# Fitting a nanobody to an SRPBCC family protein

The starting design is a nanobody that rests all three CDR loops and part of its framework against an SRPBCC family protein from Mycoplasmatota.

Target: MNYQVELLIDAPFEKVATLYVDLNLMPIWEIGLKSIEHTEKHLFETNSKGIFHFEFGEHKMPMKVSVEKNDLPYQIIQIFEVPGAWNRCDNHFLDRGEQTLWQMDVTFKFENDMNLPLERFVEKTKASMTVFKTFAEKDQ

Starting nanobody: QVQLQESGGGLVQAGGSLRLSCAASGNTSGINSYGWYRQAPGKEREFVAAITRRLSAYYADSVKGRFTISRDNAKNTVYLQMNSLKPEDTAVYYCASGGQRYWGQGTQVTVSS

A model of the two together, with the target as the first chain:
């Protein structure tokens, strides 16, 4: 499953890129994120690996994270894994002066067919990106 | 190449206040944010607050309205003012750089009922 989502962010692209990978700030816009564990190198370095520990009520969900490429402020490619699902997010931050065009190329691979329409995934991705957009625009 | 050193922990009665400090030294010019974390006995380390070099401050829901993070960029020092302390705030408090590469040694905060 592959799709692209984009949003315009009312902040300069170097600021957006800095905020996107600041691990102290990530719990503010990654809903449910409680802690970050570094397992290889330090997360957001190219080829780094770690675990994001999410909690939703009493449900705990560890998510494996790896960084395929960090070319910030221009691009970062992140891989997220949970049991049964693999997700690659290729993020581009395009300079629009006082704004940033954030483009995300998303790839999902599932062990089992989810039988869910593409539109459900696009909506969820855009909703998550909008949380970061709101966060990044407030830091001004 | 960055060293972080916490201070200001101690024993305080419920409803009391403490001010923690985190002095940063070394090559700090690339650090965007500092964060405060805490770890209670038998629990995982949790986020408390963070502050950017532009002085935007962020808080966990459990401490909003009671804790204030601040930063003196000239002194490379981050502060956590903790008011209306509760026994649930008892923990070792750590400061960390934005990449979580550098951590302080921790300072104990104990809130008695």
């Amino acid at each position: 499953m592959n799709y692209q989502v984009e949003l315009l962010i009312d902040a300069p692209f170097e600021k957006v890129a800095t905020l996107y990978v600041d691990l102290n700030l990530m719990p503010i816009w990654e809903i449910g994120l409680k802690s970050i564990e570094h397992t290889e190198k330090h997360l957001f370095e190219t080829n780094s690996k770690g675990i994001f520990h999410f909690e939703f009520g009493e449900h705990k969900m560890p998510m494996k994270v790896s960084v395929e490429k960090n070319d910030l402020p221009y691009q970062i490619i992140q891989i997220f894994e949970v049991p049964g699902a693999w997700n690659r997010c290729d993020n581009h931050f395009l300079d629009r002066g006082e704004q940033t065009l954030w483009q995300m190329d998303v790839t999902f691979k599932f062990e089992n067919d989810m039988n869910l329409p593409l539109e459900r995934f696009v909506e969820k991705t855009k909703a998550s990106m909008t949380v970061f957009k709101t966060f990044a625009e407030k830091d001004q | 190449q960055v060293q972080l050193q916490e201070s200001g922990g101690g024993l305080v009665q419920a409803g009391g206040s403490l001010r923690l400090s985190c002095a940063a030294s070394g090559n700090t010019s690339g650090i965007n944010s500092y964060g405060w974390y805490r770890q209670a006995p038998g629990k995982e380390r949790e986020f408390v607050a963070a502050i950017t070099r532009r002085l935007s401050a962020y808080y966990a829901d459990s401490v909003k309205g009671r804790f204030t993070i601040s930063r003196d960029n000239a002194k490379n020092t981050v502060y956590l003012q903790m008011n209306s302390l509760k026994p649930e705030d008892t923990a070792v408090y750590y400061c960390a750089s934005g990449g979580q590469r550098y951590w302080g040694q921790g300072t104990q905060v104990t809130v008695s009922s």

Numbering runs sequentially along each chain, without an antibody scheme. The binder's S33, Y37 and CDR3 backbone hydrogen-bond to target N24. Binder Y58 lies on the target's hydrophobic L25, I28 and F135, while binder S56 and R101 reach the acidic target residues D139 and E45, respectively. However plausible, all structures and binding effects here are computed, not measured.

Each candidate is compared with the baseline, the best design so far.

## CDR1 and CDR3

If the starting design acquires N32Y/G99A, which way does binding move?

Result: Upward, the prediction says. Binder position 32 keeps touching target T18, gives up a hydrogen bond to D22, and now reaches L19 and hydrogen-bonds to D139. Binder A99 settles against target V21. Added packing may help, though neither replacement can be credited alone. Both enter the baseline.

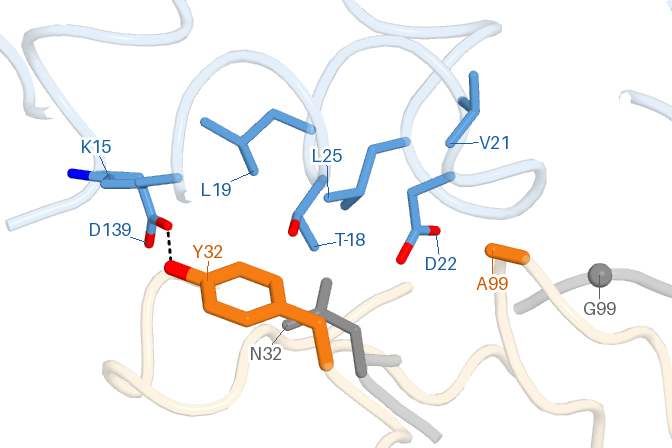
N32Y/G99A near target T18, L19, V21 and D139, with old side chains gray, new ones orange and target residues blue. Throughout, dashed lines are the polar contacts of just the one model drawn; the text goes by what most predictions agree on, which may be fewer bonds.

## The center and its flanks

Would Y58M/G98F be preferred over the baseline?

Result: No, the baseline is predicted to bind far better. Binder Y58 covers the hydrophobic patch, and G98 skims target D22, L23 and N24. The candidate cannot be placed reliably, so its contacts are unknown.

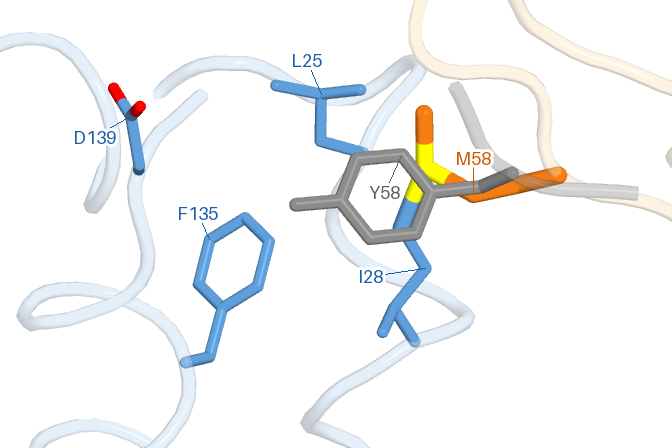
Y58M beside target L25, I28 and F135.

If we introduce A50W/Y102F, should the binder improve?

Result: No, expect a large decline. In the baseline, binder A50 grazes target N24 and L25, and binder Y102 grazes target H42. No dependable pose emerges for the candidate. Tryptophan may crowd the center, but its effect is not isolated.

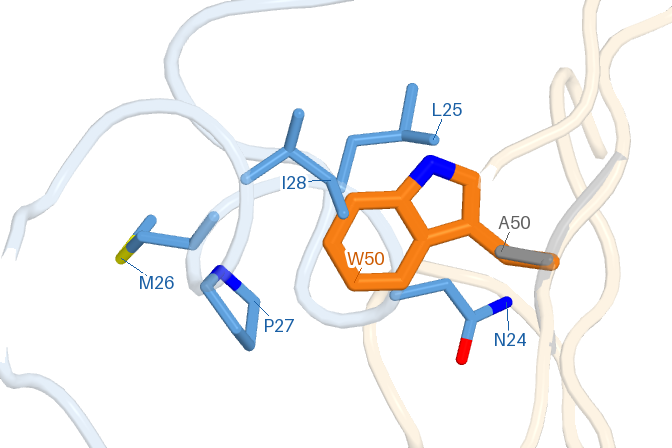
A50W overlaid on the earlier pose, near target N24 and L25.

Does S33R/G98I make the binder less effective?

Result: Yes, far less in the prediction. Binder S33 hydrogen-bonds to target D22 and N24, with binder G98 close to the same loop. Larger side chains may not fit there, though the candidate's placement is too uncertain to show it.

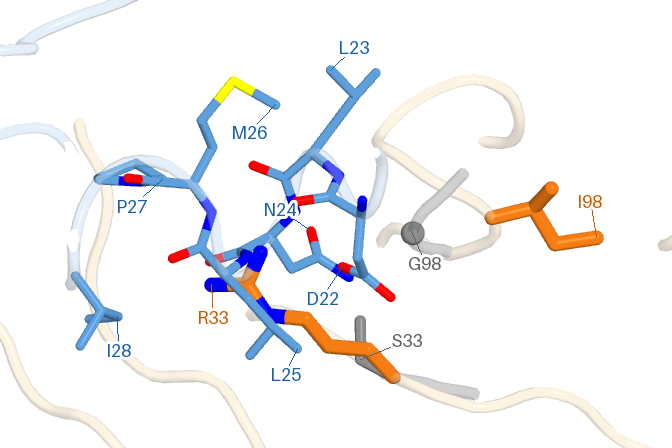
S33R/G98I overlaid on the earlier pose, along target D22 through I28.

After A50W/S56E, does the nanobody bind more or less avidly?

Result: Much less avidly, as modelled. The replacements remove the serine that hydrogen-bonds to target D139 and again put bulk beside target N24. Crowding or repulsion between acids could be responsible, but there is no trustworthy pose to check.

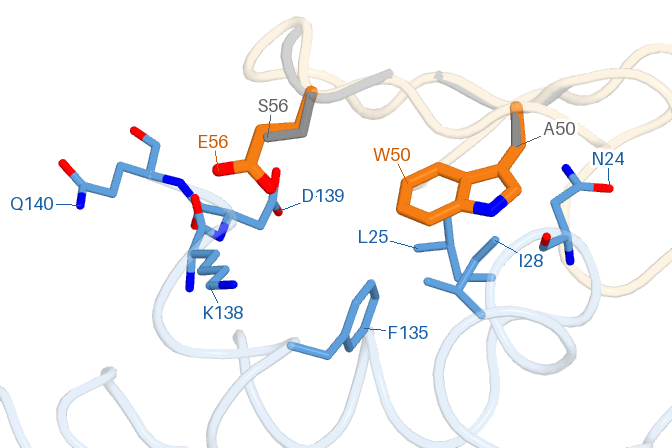
A50W/S56E overlaid on the earlier pose, near target N24, L25 and D139.

Does G98K/Q100T strengthen or weaken the complex?

Result: It is predicted to weaken it greatly. Binder K98 finds no stable partner, while position 100 trades target H42 for L23 and a hydrogen bond to H38. Binder Y32 and T52 lose their hydrogen bonds to target D139, suggesting that the whole nanobody shifts.

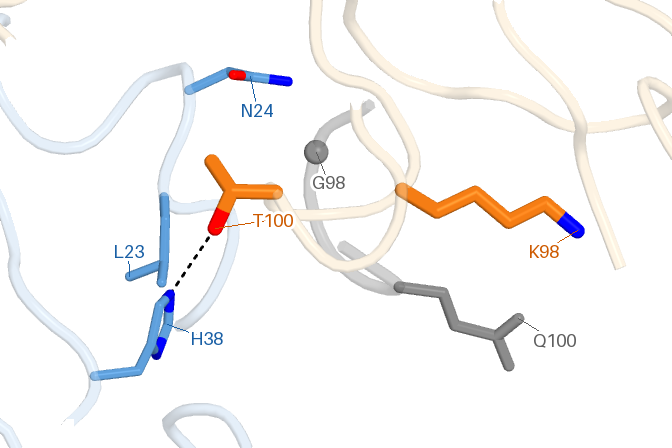
G98K/Q100T near target L23, N24 and H38, with the old binder overlaid on the new pose.

If the baseline acquires Y58F/G98R, where does binding go?

Result: Sharply downward, by prediction. Binder F58 keeps the hydrophobic contacts, and R98 meets target D22 and the backbone of L23. Yet binder Y32 and T52 again lose their hydrogen bonds to target D139. Replacing the small, flexible glycine is the common thread and a plausible cause.

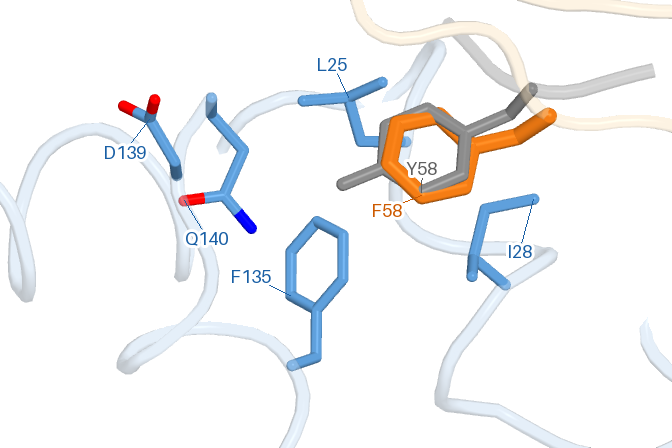
Y58F among target L25, I28, F135 and D139.

## Around target D139 and E45

Would Y32E be preferred for engaging the target?

Result: Yes, it is predicted to bind better. Binder E32 still lies against target T18 and L19, but swaps a hydrogen bond to D139 for a normally unfavorable pairing of like charges. Meanwhile, binder R54 gains a salt bridge to target D139 and contact with K15, which may outweigh that cost. E32 joins A99 in the baseline.

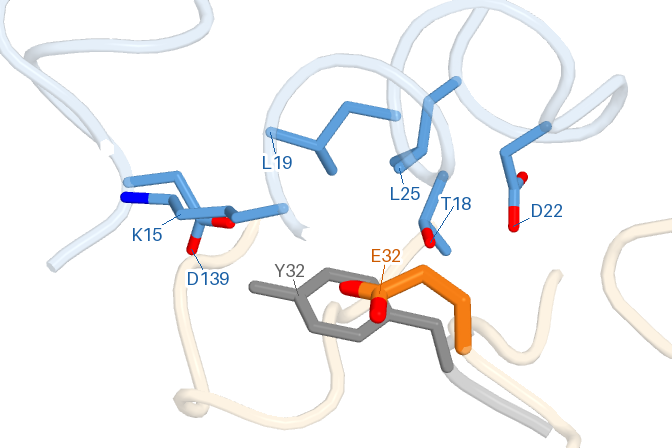
Y32E near target K15, T18, L19 and D139.

Should we expect S56A/R101N to improve the binder?

Result: No, expect a decline. Binder A56 lacks the hydroxyl that bonds to target D139. The shorter, neutral N101 loses the salt bridge to target E45 and only brushes H42. Either loss could matter.

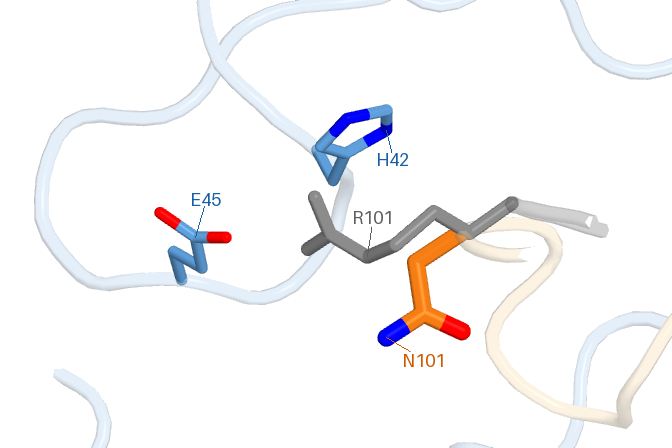
R101N beside target H42 and E45.

Does E32W render the binder less effective?

Result: Yes, predicted binding falls. The tryptophan retains target T18 and L19, adds K15 and hydrogen-bonds to D139. However, binder R54 loses its salt bridge to D139, and binder Y58 leaves target F135. The local gains seem to come at the neighbors' expense.

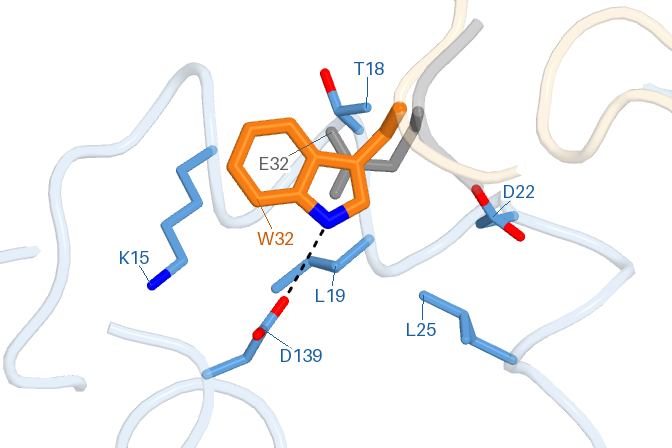
E32W near target K15, T18, L19 and D139.

After E32R, is binding more or less avid?

Result: Far less avid, as computed. Binder R32 touches target K15 and T18 but loses L19. Binder T52 also leaves target D139, and binder S33 loses its backbone hydrogen bond to target D22. A positive charge beside K15 may unsettle this region.

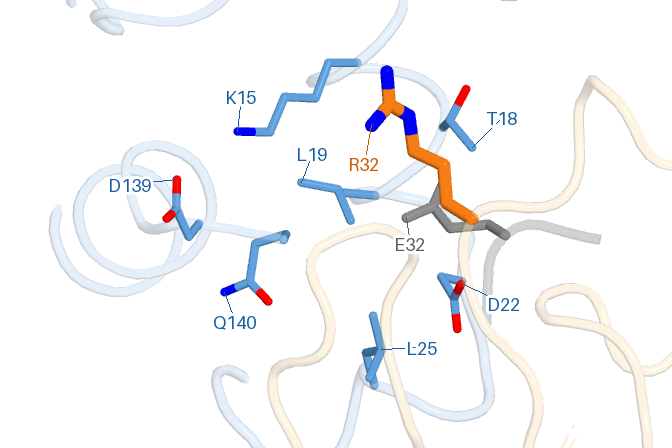
E32R near target K15, T18, D22 and D139.

Does E32Y/S56V strengthen or weaken the complex?

Result: It weakens the predicted complex. Binder Y32 regains its hydrogen bond to target D139, but V56 can only rest against that acid, and the binder's R54 salt bridge disappears. Both replacements may contribute.

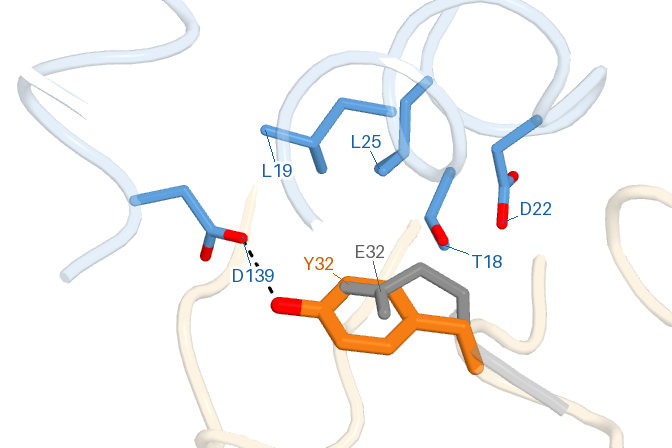
E32Y beside target T18, L19, L25 and D139.

If the baseline takes on R54L, which way does binding move?

Result: Steeply downward, the model suggests. Binder R54 spans target K15, D139 and Q140, whereas leucine touches only Q140. This single replacement supports the inference that arginine's reach and salt bridge are worth its closeness to the positive K15.

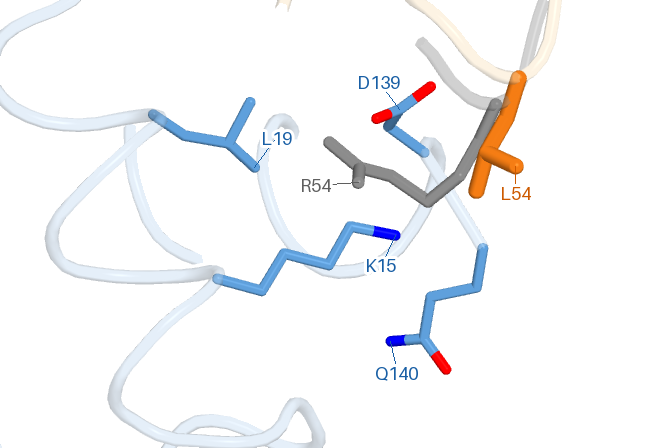
R54L near target K15, D139 and Q140.

## The hydrophobic patch and the edges

Would Y58F/R101I be preferred over the baseline?

Result: No, their predicted binding is about equal, and the baseline stays. Binder F58 covers target L25, I28 and F135 as tyrosine does. Binder I101 loses the salt bridge to target E45 but lies against K41 and H42, while binder Q100 gains a hydrogen bond to target N24. These changes may offset each other.

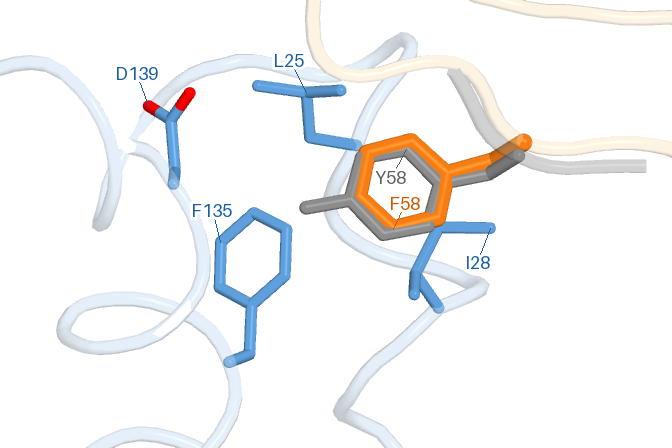
Y58F facing target L25, I28 and F135.

If we introduce T52K, should the binder improve?

Result: No, expect a large decline. Binder K52 keeps contact with target L25 and replaces threonine's hydrogen bond to D139 with a salt bridge. But binder R54 loses its own bridge, and Y58 loses target F135. The lysine appears to compete for an acid that is already engaged.

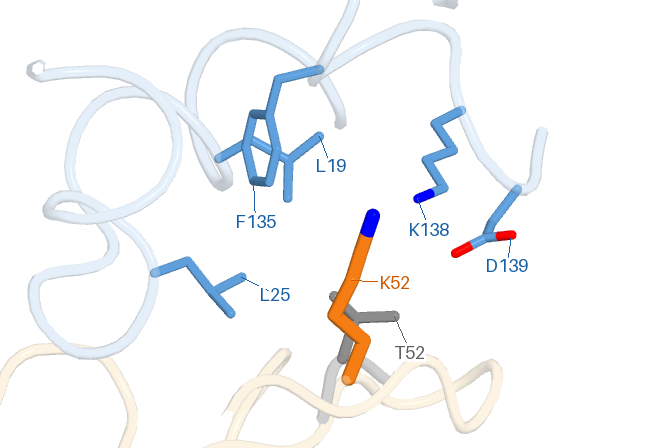
T52K near target L25, F135 and D139.

## The whole interface

The best design carries N32E/G99A. It is predicted to bind far better than the start, with a confidently modelled interface.

Final nanobody: QVQLQESGGGLVQAGGSLRLSCAASGNTSGIESYGWYRQAPGKEREFVAAITRRLSAYYADSVKGRFTISRDNAKNTVYLQMNSLKPEDTAVYYCASGAQRYWGQGTQVTVSS

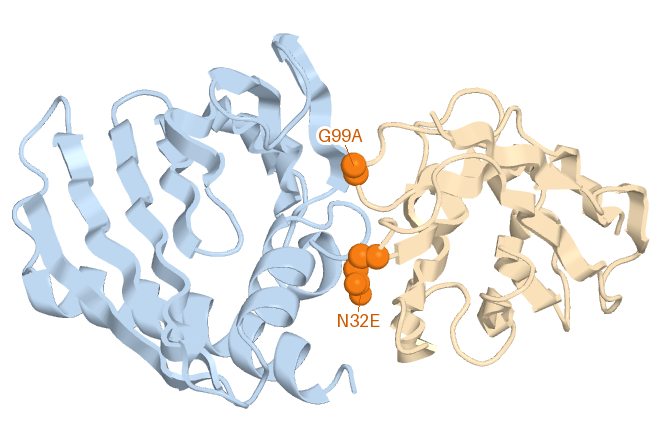
The final complex, with the target pale blue, the binder pale orange and side chains that differ from the start as orange spheres.

The predictions favor a binder that holds the target's D22–L25 loop through S33, Y37 and the CDR3 backbone, and surrounds target D139 with small hydroxyl groups at 52 and 56 and arginine at 54. Glutamate is the best residue tried at binder position 32, perhaps because it lets R54 form its salt bridge. Alanine at 99 is retained, though never tested alone.

An aromatic ring at binder position 58 covers target L25, I28 and F135. Its hydroxyl and the charge at 101 appear dispensable, at least when exchanged together for phenylalanine and isoleucine.

The predictions disfavor positive charge at binder positions 32 or 52, and leucine at 54. Bulk at 33, 50 or 98 and replacement of S56 also look risky, although that evidence comes only from paired replacements. Around target D139, they favor preserving the existing network over adding a contact that displaces part of it.